Editing a minibinder against a transcriptional repressor

The target, a transcriptional repressor from unclassified Candidatus Aminicenantes (possibly one domain of it): MKRSAKDIQEMTDRFREAIRKAGIKLTPQRLEIFREAARTDDHPQIETIYRNVRRKMPTVSLDTVYRTLDLFQEMGLVSAVRPLAGRARFDADTKPHHHFVCTRCGAIRDFIDDGFDRLAASPSARKLGRVDSAHVELRGFCEDCLAQSSRS

The starting 69-residue binder: MIEVKRGARQLFYRMRRRGLLGPDADARARAAIRRIIRRNGYTDPSQPYYQFMERRAMEVFRALVAAAQ

Folding the sequences together gives this model.
Amino acid sequence: MKRSAKDIQEMTDRFREAIRKAGIKLTPQRLEIFREAARTDDHPQIETIYRNVRRKMPTVSLDTVYRTLDLFQEMGLVSAVRPLAGRARFDADTKPHHHFVCTRCGAIRDFIDDGFDRLAASPSARKLGRVDSAHVELRGFCEDCLAQSSRS
Amino acid sequence: MIEVKRGARQLFYRMRRRGLLGPDADARARAAIRRIIRRNGYTDPSQPYYQFMERRAMEVFRALVAAAQ
């Protein structure tokens, strides 16, 4: 699903501020790579990001895109999502949220749930160290795959 | 990519602790890094991103070996 132009701009503005605070040079290539990662909420494959950036910036290399996304991941500006068929996928929405993973088709859906957001670390986990975040990943069959399976 | 690079760092410290940083270190590290990449769901070594992760993880490992010399 494509995000609206307004949503992309808001994400891009937060990205610009984060880059400025980190003292990292904001280049046109870095900005465009982030914008393409933010363009949709369906966790675009890295190859799709590259193809779309190259249309606007024909001289960009695949290695540049990969190293830039690696840098963004190190900075917490994007996150890598569970691969679909061995292909890397990225999410520019770094707010806490949970994932539903379809084990048949590999689709990943984001969702927010106040109950899961309040999930406290167990006493056992607290013995291991400070818990800074938790994410719930649900696994099962998505509605599309269930509809295919239940047709007879 | 963060998980694969972390795995490469952990691998370095484990291999150093076990005295495995000799002439076979690069080959041992590459094999272990490939296993780490597969554990993270990247199963096709012909894909450019797989190859990028392997190169980047080997760079991390080799930098640690060089710093330890």

The site combined target helices, bearing nonpolar Ile46 and Leu62, aromatic Tyr66 and polar or charged Asp63, Arg67, Asp70, Gln73 and Glu74, with loop residues between Ala80 and Phe90. The binder approached it with its N-terminus, its third helix and the loop before that helix. All structures and outcomes here are model predictions, not experimental results.

Trial 1 made A8V, where the binder's Ala8 had no lasting target contact, and Q47L, where its Gln47 grazed the target's Gly86 and Arg87. With these edits, predicted binding improved, and both were kept. Val8 made no steady contact, but Leu47 packed against Arg87. Leucine probably suited the nonpolar stem of that arginine, though neither edit was tested alone.

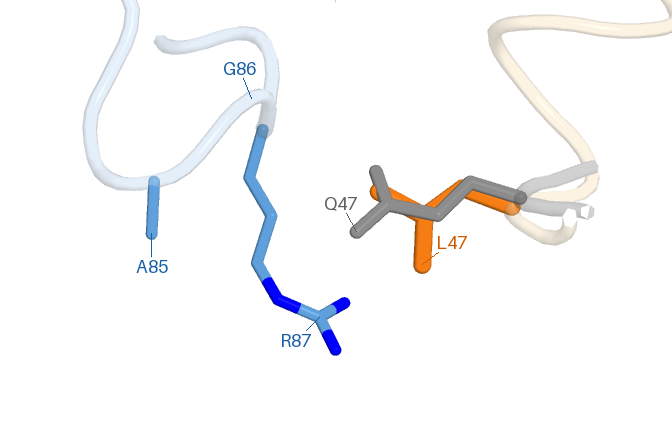
Q47L near target Ala85, Gly86 and Arg87, with the old side chain gray, the new one orange and target residues blue. Here and below, any dashes link polar atoms that lie close in one sampled model; the text follows the consensus of the predictions, so the two can differ.

Trial 2 made T43H and P48L. The binder's Thr43 had brushed the target's Gly86, and its Pro48 had rested on Leu62 and Tyr66. Here the pair sharply lowered predicted binding and was dropped. No reliable pose emerged. Proline's rigid ring may have helped start the third helix, or histidine may have crowded the target loop.

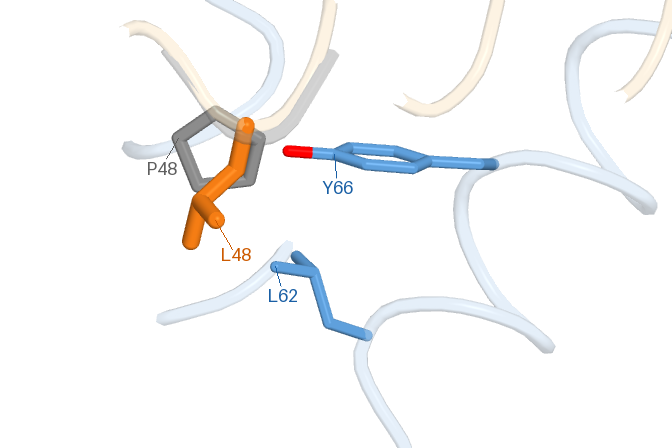
P48L beside target Leu62 and Tyr66.

Trial 3 made I2S and E3N in the first helix, where the binder's Ile2 lay against the target's Gln73 and its Glu3 had no steady partner. When these were applied, predicted binding went far down, and neither was kept. The variant could not be placed confidently, and the old contacts did not explain why.

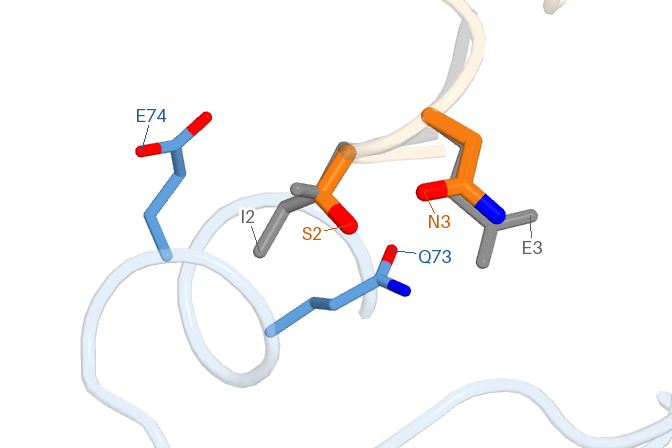
I2S and E3N overlaid on the earlier pose, near target Gln73 and Glu74.

Trial 4 made F52N, replacing a third-helix ring that packed against the target's Tyr66 and Arg67. With this edit, predicted binding weakened greatly, and Phe52 stayed. No dependable pose remained. Small, polar asparagine probably could not replace the broad face that an aromatic ring offers to tyrosine and arginine.

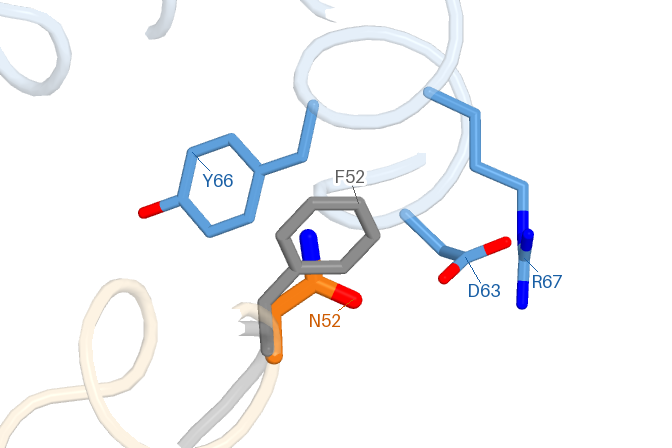
F52N on the earlier pose, with target Asp63, Tyr66 and Arg67.

Trial 5 made F52E at the same position, with E59I, replacing a binder glutamate that formed a salt bridge with the target's Arg67. Here the edits lowered predicted binding steeply and were discarded. The pose was uncertain. Losing the ring again was a plausible cause, and the new charge near the target's Asp63 or the edit at 59 may have added to it.

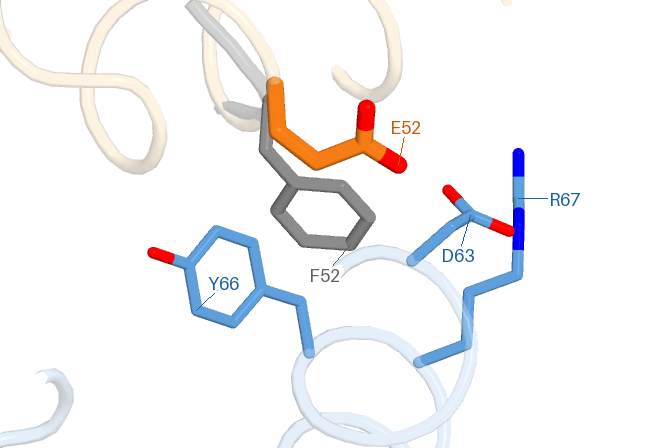
F52E placed on the earlier pose, among target Asp63, Tyr66 and Arg67.

Trial 6 made F52W, changing the ring on the target's Tyr66 and Arg67, and A66R, at a binder position with no steady contact. When these were applied, predicted binding went up, and both entered the best design so far. Trp52 retained the packing, extended it to the target's Asp70 and hydrogen-bonded to Asp63, while the binder's Arg66 found no partner. Tryptophan's larger ring and NH donor likely explained the gain, although A66R could have contributed.

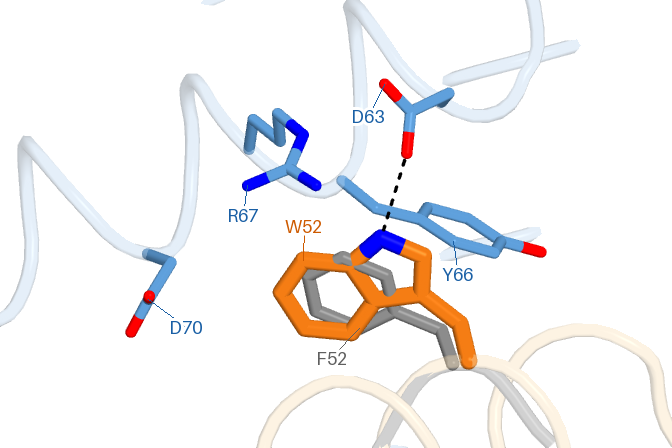
F52W against target Asp63, Tyr66, Arg67 and Asp70.

Trial 7 made E3D and G41S. The binder's Glu3 now grazed the target's Gln73, and its Gly41 lightly touched Pro83 and Gly86. With this pair, predicted binding weakened severely, and both were dropped. No trustworthy pose was found. Glycine allows backbone turns that other residues resist, so serine may have strained the binder's loop.

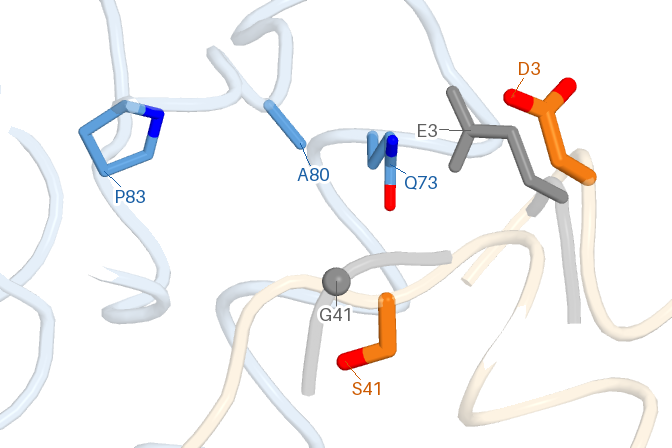
G41S and E3D with target Gln73, Ala80 and Pro83.

Trial 8 made K5S and W52F. The binder's Lys5 had formed salt bridges with the target's Asp70 and Glu74, while Trp52 spanned Asp63, Tyr66, Arg67 and Asp70. Here the edits greatly lowered predicted binding and were not kept. The model settled on no clear pose. Phenylalanine had served earlier, so suspicion fell on losing lysine's positive charge beside an acidic patch.

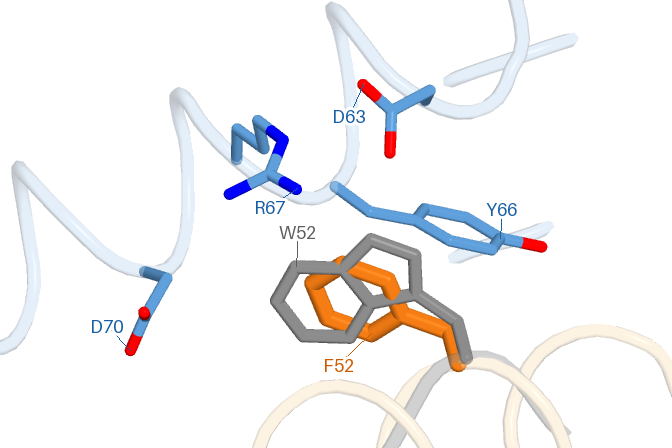
W52F superimposed on the earlier pose, by target Asp63, Tyr66, Arg67 and Asp70.

Trial 9 made P48I and Y49W. The binder's Pro48 had leaned on the target's Leu62, and its Tyr49 had nestled among Ile46, Tyr66 and Ala88. When these were applied, predicted binding fell steeply, and both were discarded. The placement was unreliable. Tryptophan may have been too bulky there, or the helix may have needed its proline.

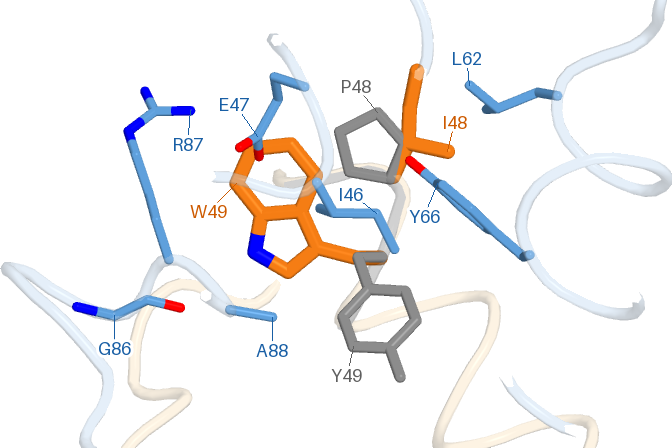
Y49W and P48I on the earlier pose, near target Ile46, Leu62, Tyr66 and Ala88.

Trial 10 made T43M and L47W in the binder's loop, where Thr43 skimmed the target's Ala85 and Gly86 and Leu47 lay on Arg87. With these edits, predicted binding weakened sharply, and neither was retained. No convincing pose resulted. Both side chains grew, perhaps beyond the room between the two loops.

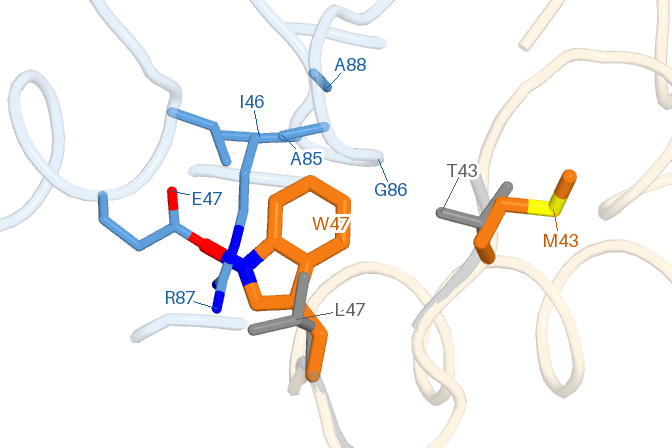
L47W and T43M beside target Ala85, Gly86 and Arg87.

Trial 11 made E59G alone, at the binder glutamate paired with the target's Arg67. Here the edit lowered predicted binding by a wide margin and was dropped. Gly59 had no steady contact, and the binder's Arg56 no longer sat near the like charge of Arg67. The salt bridge was gone, but glycine also tends to loosen helices and may have unsettled this one.

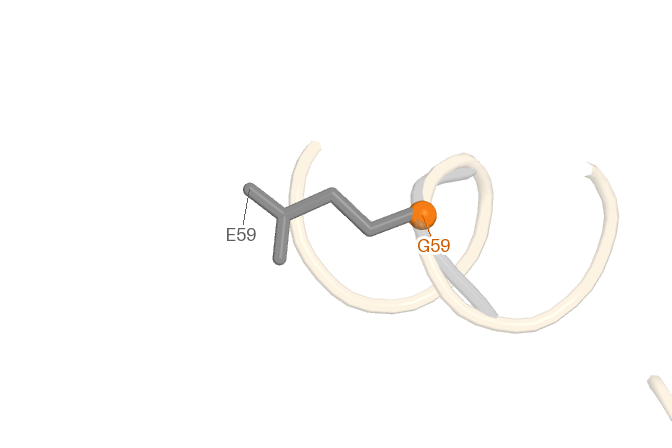
E59G with the old binder laid onto the new pose, and no target residue close enough to draw.

Trial 12 made L47F and R56Y. The binder's Leu47 had packed on the target's Arg87, and its Arg56 had formed a salt bridge with Asp70 while lying close to Arg67. When these were applied, predicted binding went far down, and both were set aside. The pose became doubtful. Losing the salt bridge may have outweighed any relief from repulsion, or a ring may have fitted poorly at 47.

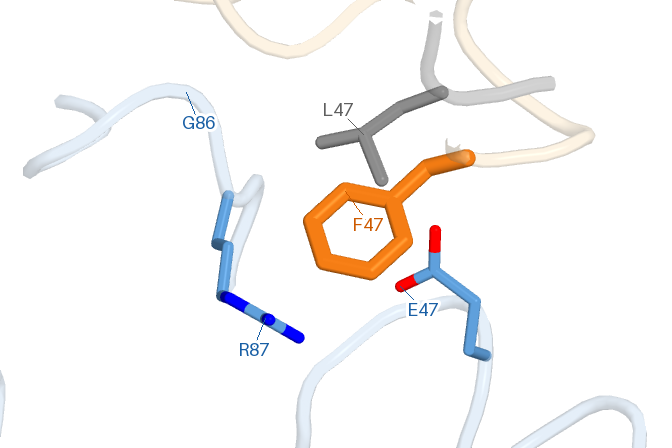
L47F near target Glu47, Gly86 and Arg87.

Trial 13 made Y49I and E59D, changing the binder's ring among the target's Ile46, Tyr66 and Ala88 and its partner for Arg67. With this pair, predicted binding weakened greatly, and neither was kept. The variant had no secure placement. Isoleucine might have underfilled the ring's space, while aspartate is shorter than glutamate and less suited to helices.

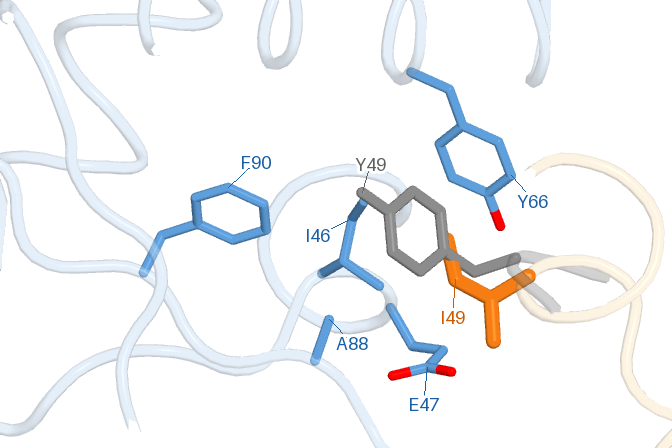
Y49I overlaid on the earlier pose, among target Ile46, Tyr66, Ala88 and Phe90.

Trial 14 made E3D alone, shortening the binder side chain that grazed the target's Gln73. Here the edit kept predicted binding about steady and was not adopted. Asp3 had no lasting contact. This suggested that the loss in trial 7 came from G41S or from the combination.

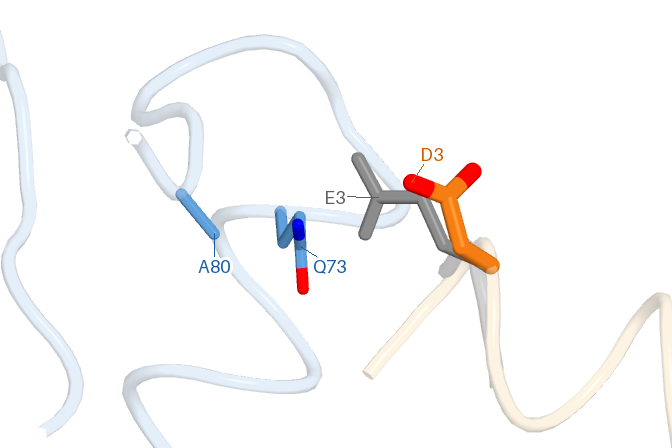
E3D near target Gln73 and Ala80.

Trial 15 made I2S alone, where the binder's Ile2 now packed against the target's Gln73 and Glu74. When it was applied, predicted binding went up, and the variant became the best design so far. Ser2 still packed on Gln73, hydrogen-bonded to it through the backbone, and hydrogen-bonded to Glu74. The binder's Glu3 also gained a hydrogen bond to Gln73. A small hydroxyl side chain probably suited this polar surface.

Meanwhile, the binder's Arg56 moved away from the target's Arg67 and its Glu59 lost the salt bridge, so that bridge alone seemed unlikely to explain trial 11. The loss in trial 3 now pointed toward E3N or the pairing, though the binder had changed since.

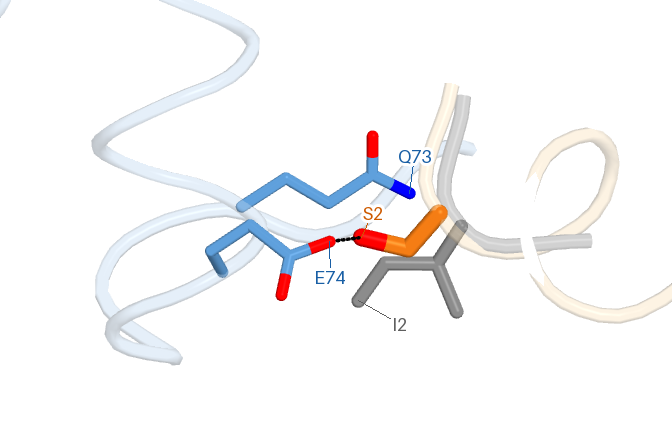
I2S beside target Gln73 and Glu74.

Trial 16 applied K5S and W52F to this updated binder, whose Lys5 still paired with the target's Asp70 and Glu74 and whose Trp52 still spanned Asp63, Tyr66, Arg67 and Asp70. With these edits, predicted binding weakened severely, and both were dropped. Again no reliable pose emerged, so Ser2 apparently could not compensate.

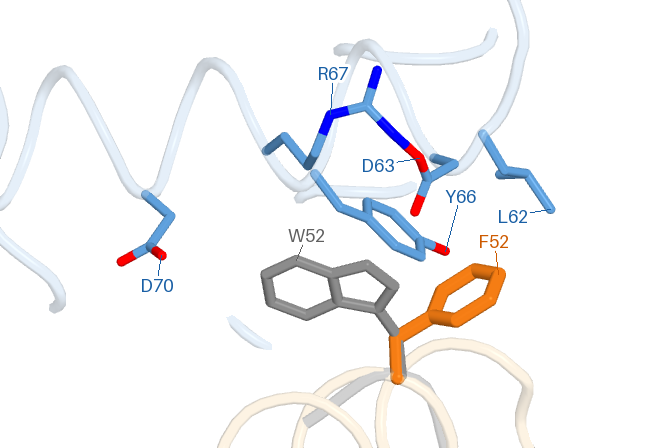
W52F on the earlier pose, with target Leu62, Asp63, Tyr66, Arg67 and Asp70.

Trial 17 made G41H and Y42L. The binder's Gly41 had brushed the target's Pro83 and Gly86, and its Tyr42 had packed on Pro83 and Ala88. Here the pair sharply lowered predicted binding and was discarded. The pose was unresolved. Replacing glycine may again have strained the loop, or leucine may have covered the proline less well than a flat ring.

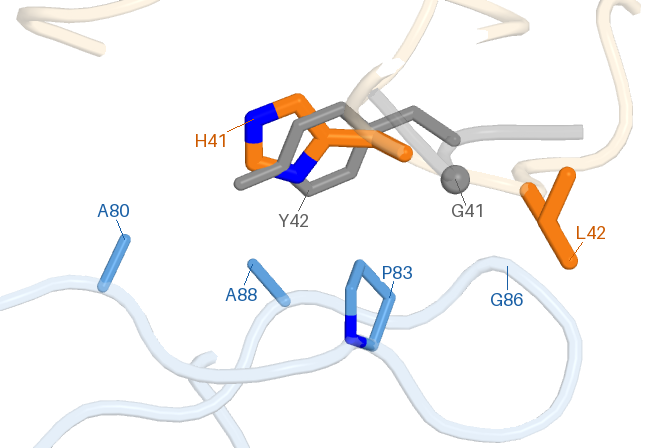
Y42L and G41H laid onto the earlier pose, near target Pro83, Gly86 and Ala88.

The best design overall came from trial 15 and carried I2S, A8V, Q47L, F52W and A66R. It was predicted to bind far better than the start, with a confidently modelled interface.

Its sequence: MSEVKRGVRQLFYRMRRRGLLGPDADARARAAIRRIIRRNGYTDPSLPYYQWMERRAMEVFRALVRAAQ

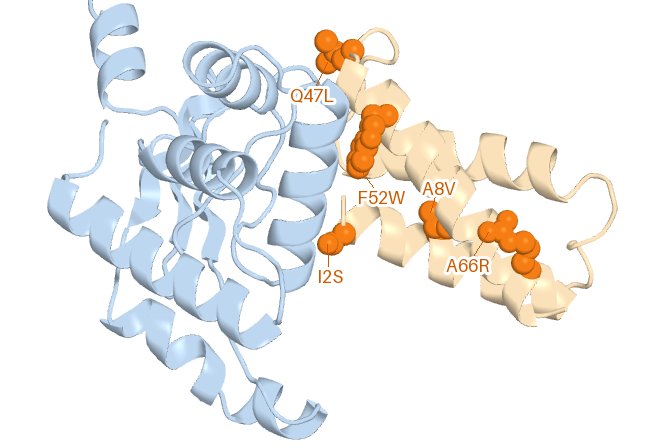
The final complex, with the target pale blue, the binder pale orange and side chains that differ from the start as orange spheres.

Against this target, the predictions favor an aromatic at binder position 52, preferably tryptophan, to cover the target's Tyr66 and Arg67 and hydrogen-bond to Asp63. They favor positive side chains at binder positions 5 and 56 facing the target's Asp70, with Lys5 also reaching Glu74, and a small hydrogen-bonding serine at 2, joining the binder's Met1 and Glu3 at the target's Gln73. The remaining packing came from binder Tyr49 on target Ile46, Tyr66 and Ala88, binder Tyr42 on Pro83 and Ala88, and binder Leu47 on Arg87.

The predictions most clearly disfavor asparagine at binder position 52 and glycine at 59. They also argue against replacing the binder's Lys5, Gly41, Tyr42, Pro48, Tyr49 or Arg56, or enlarging its side chains at 43 and 47, though those warnings rest on paired edits and are less certain.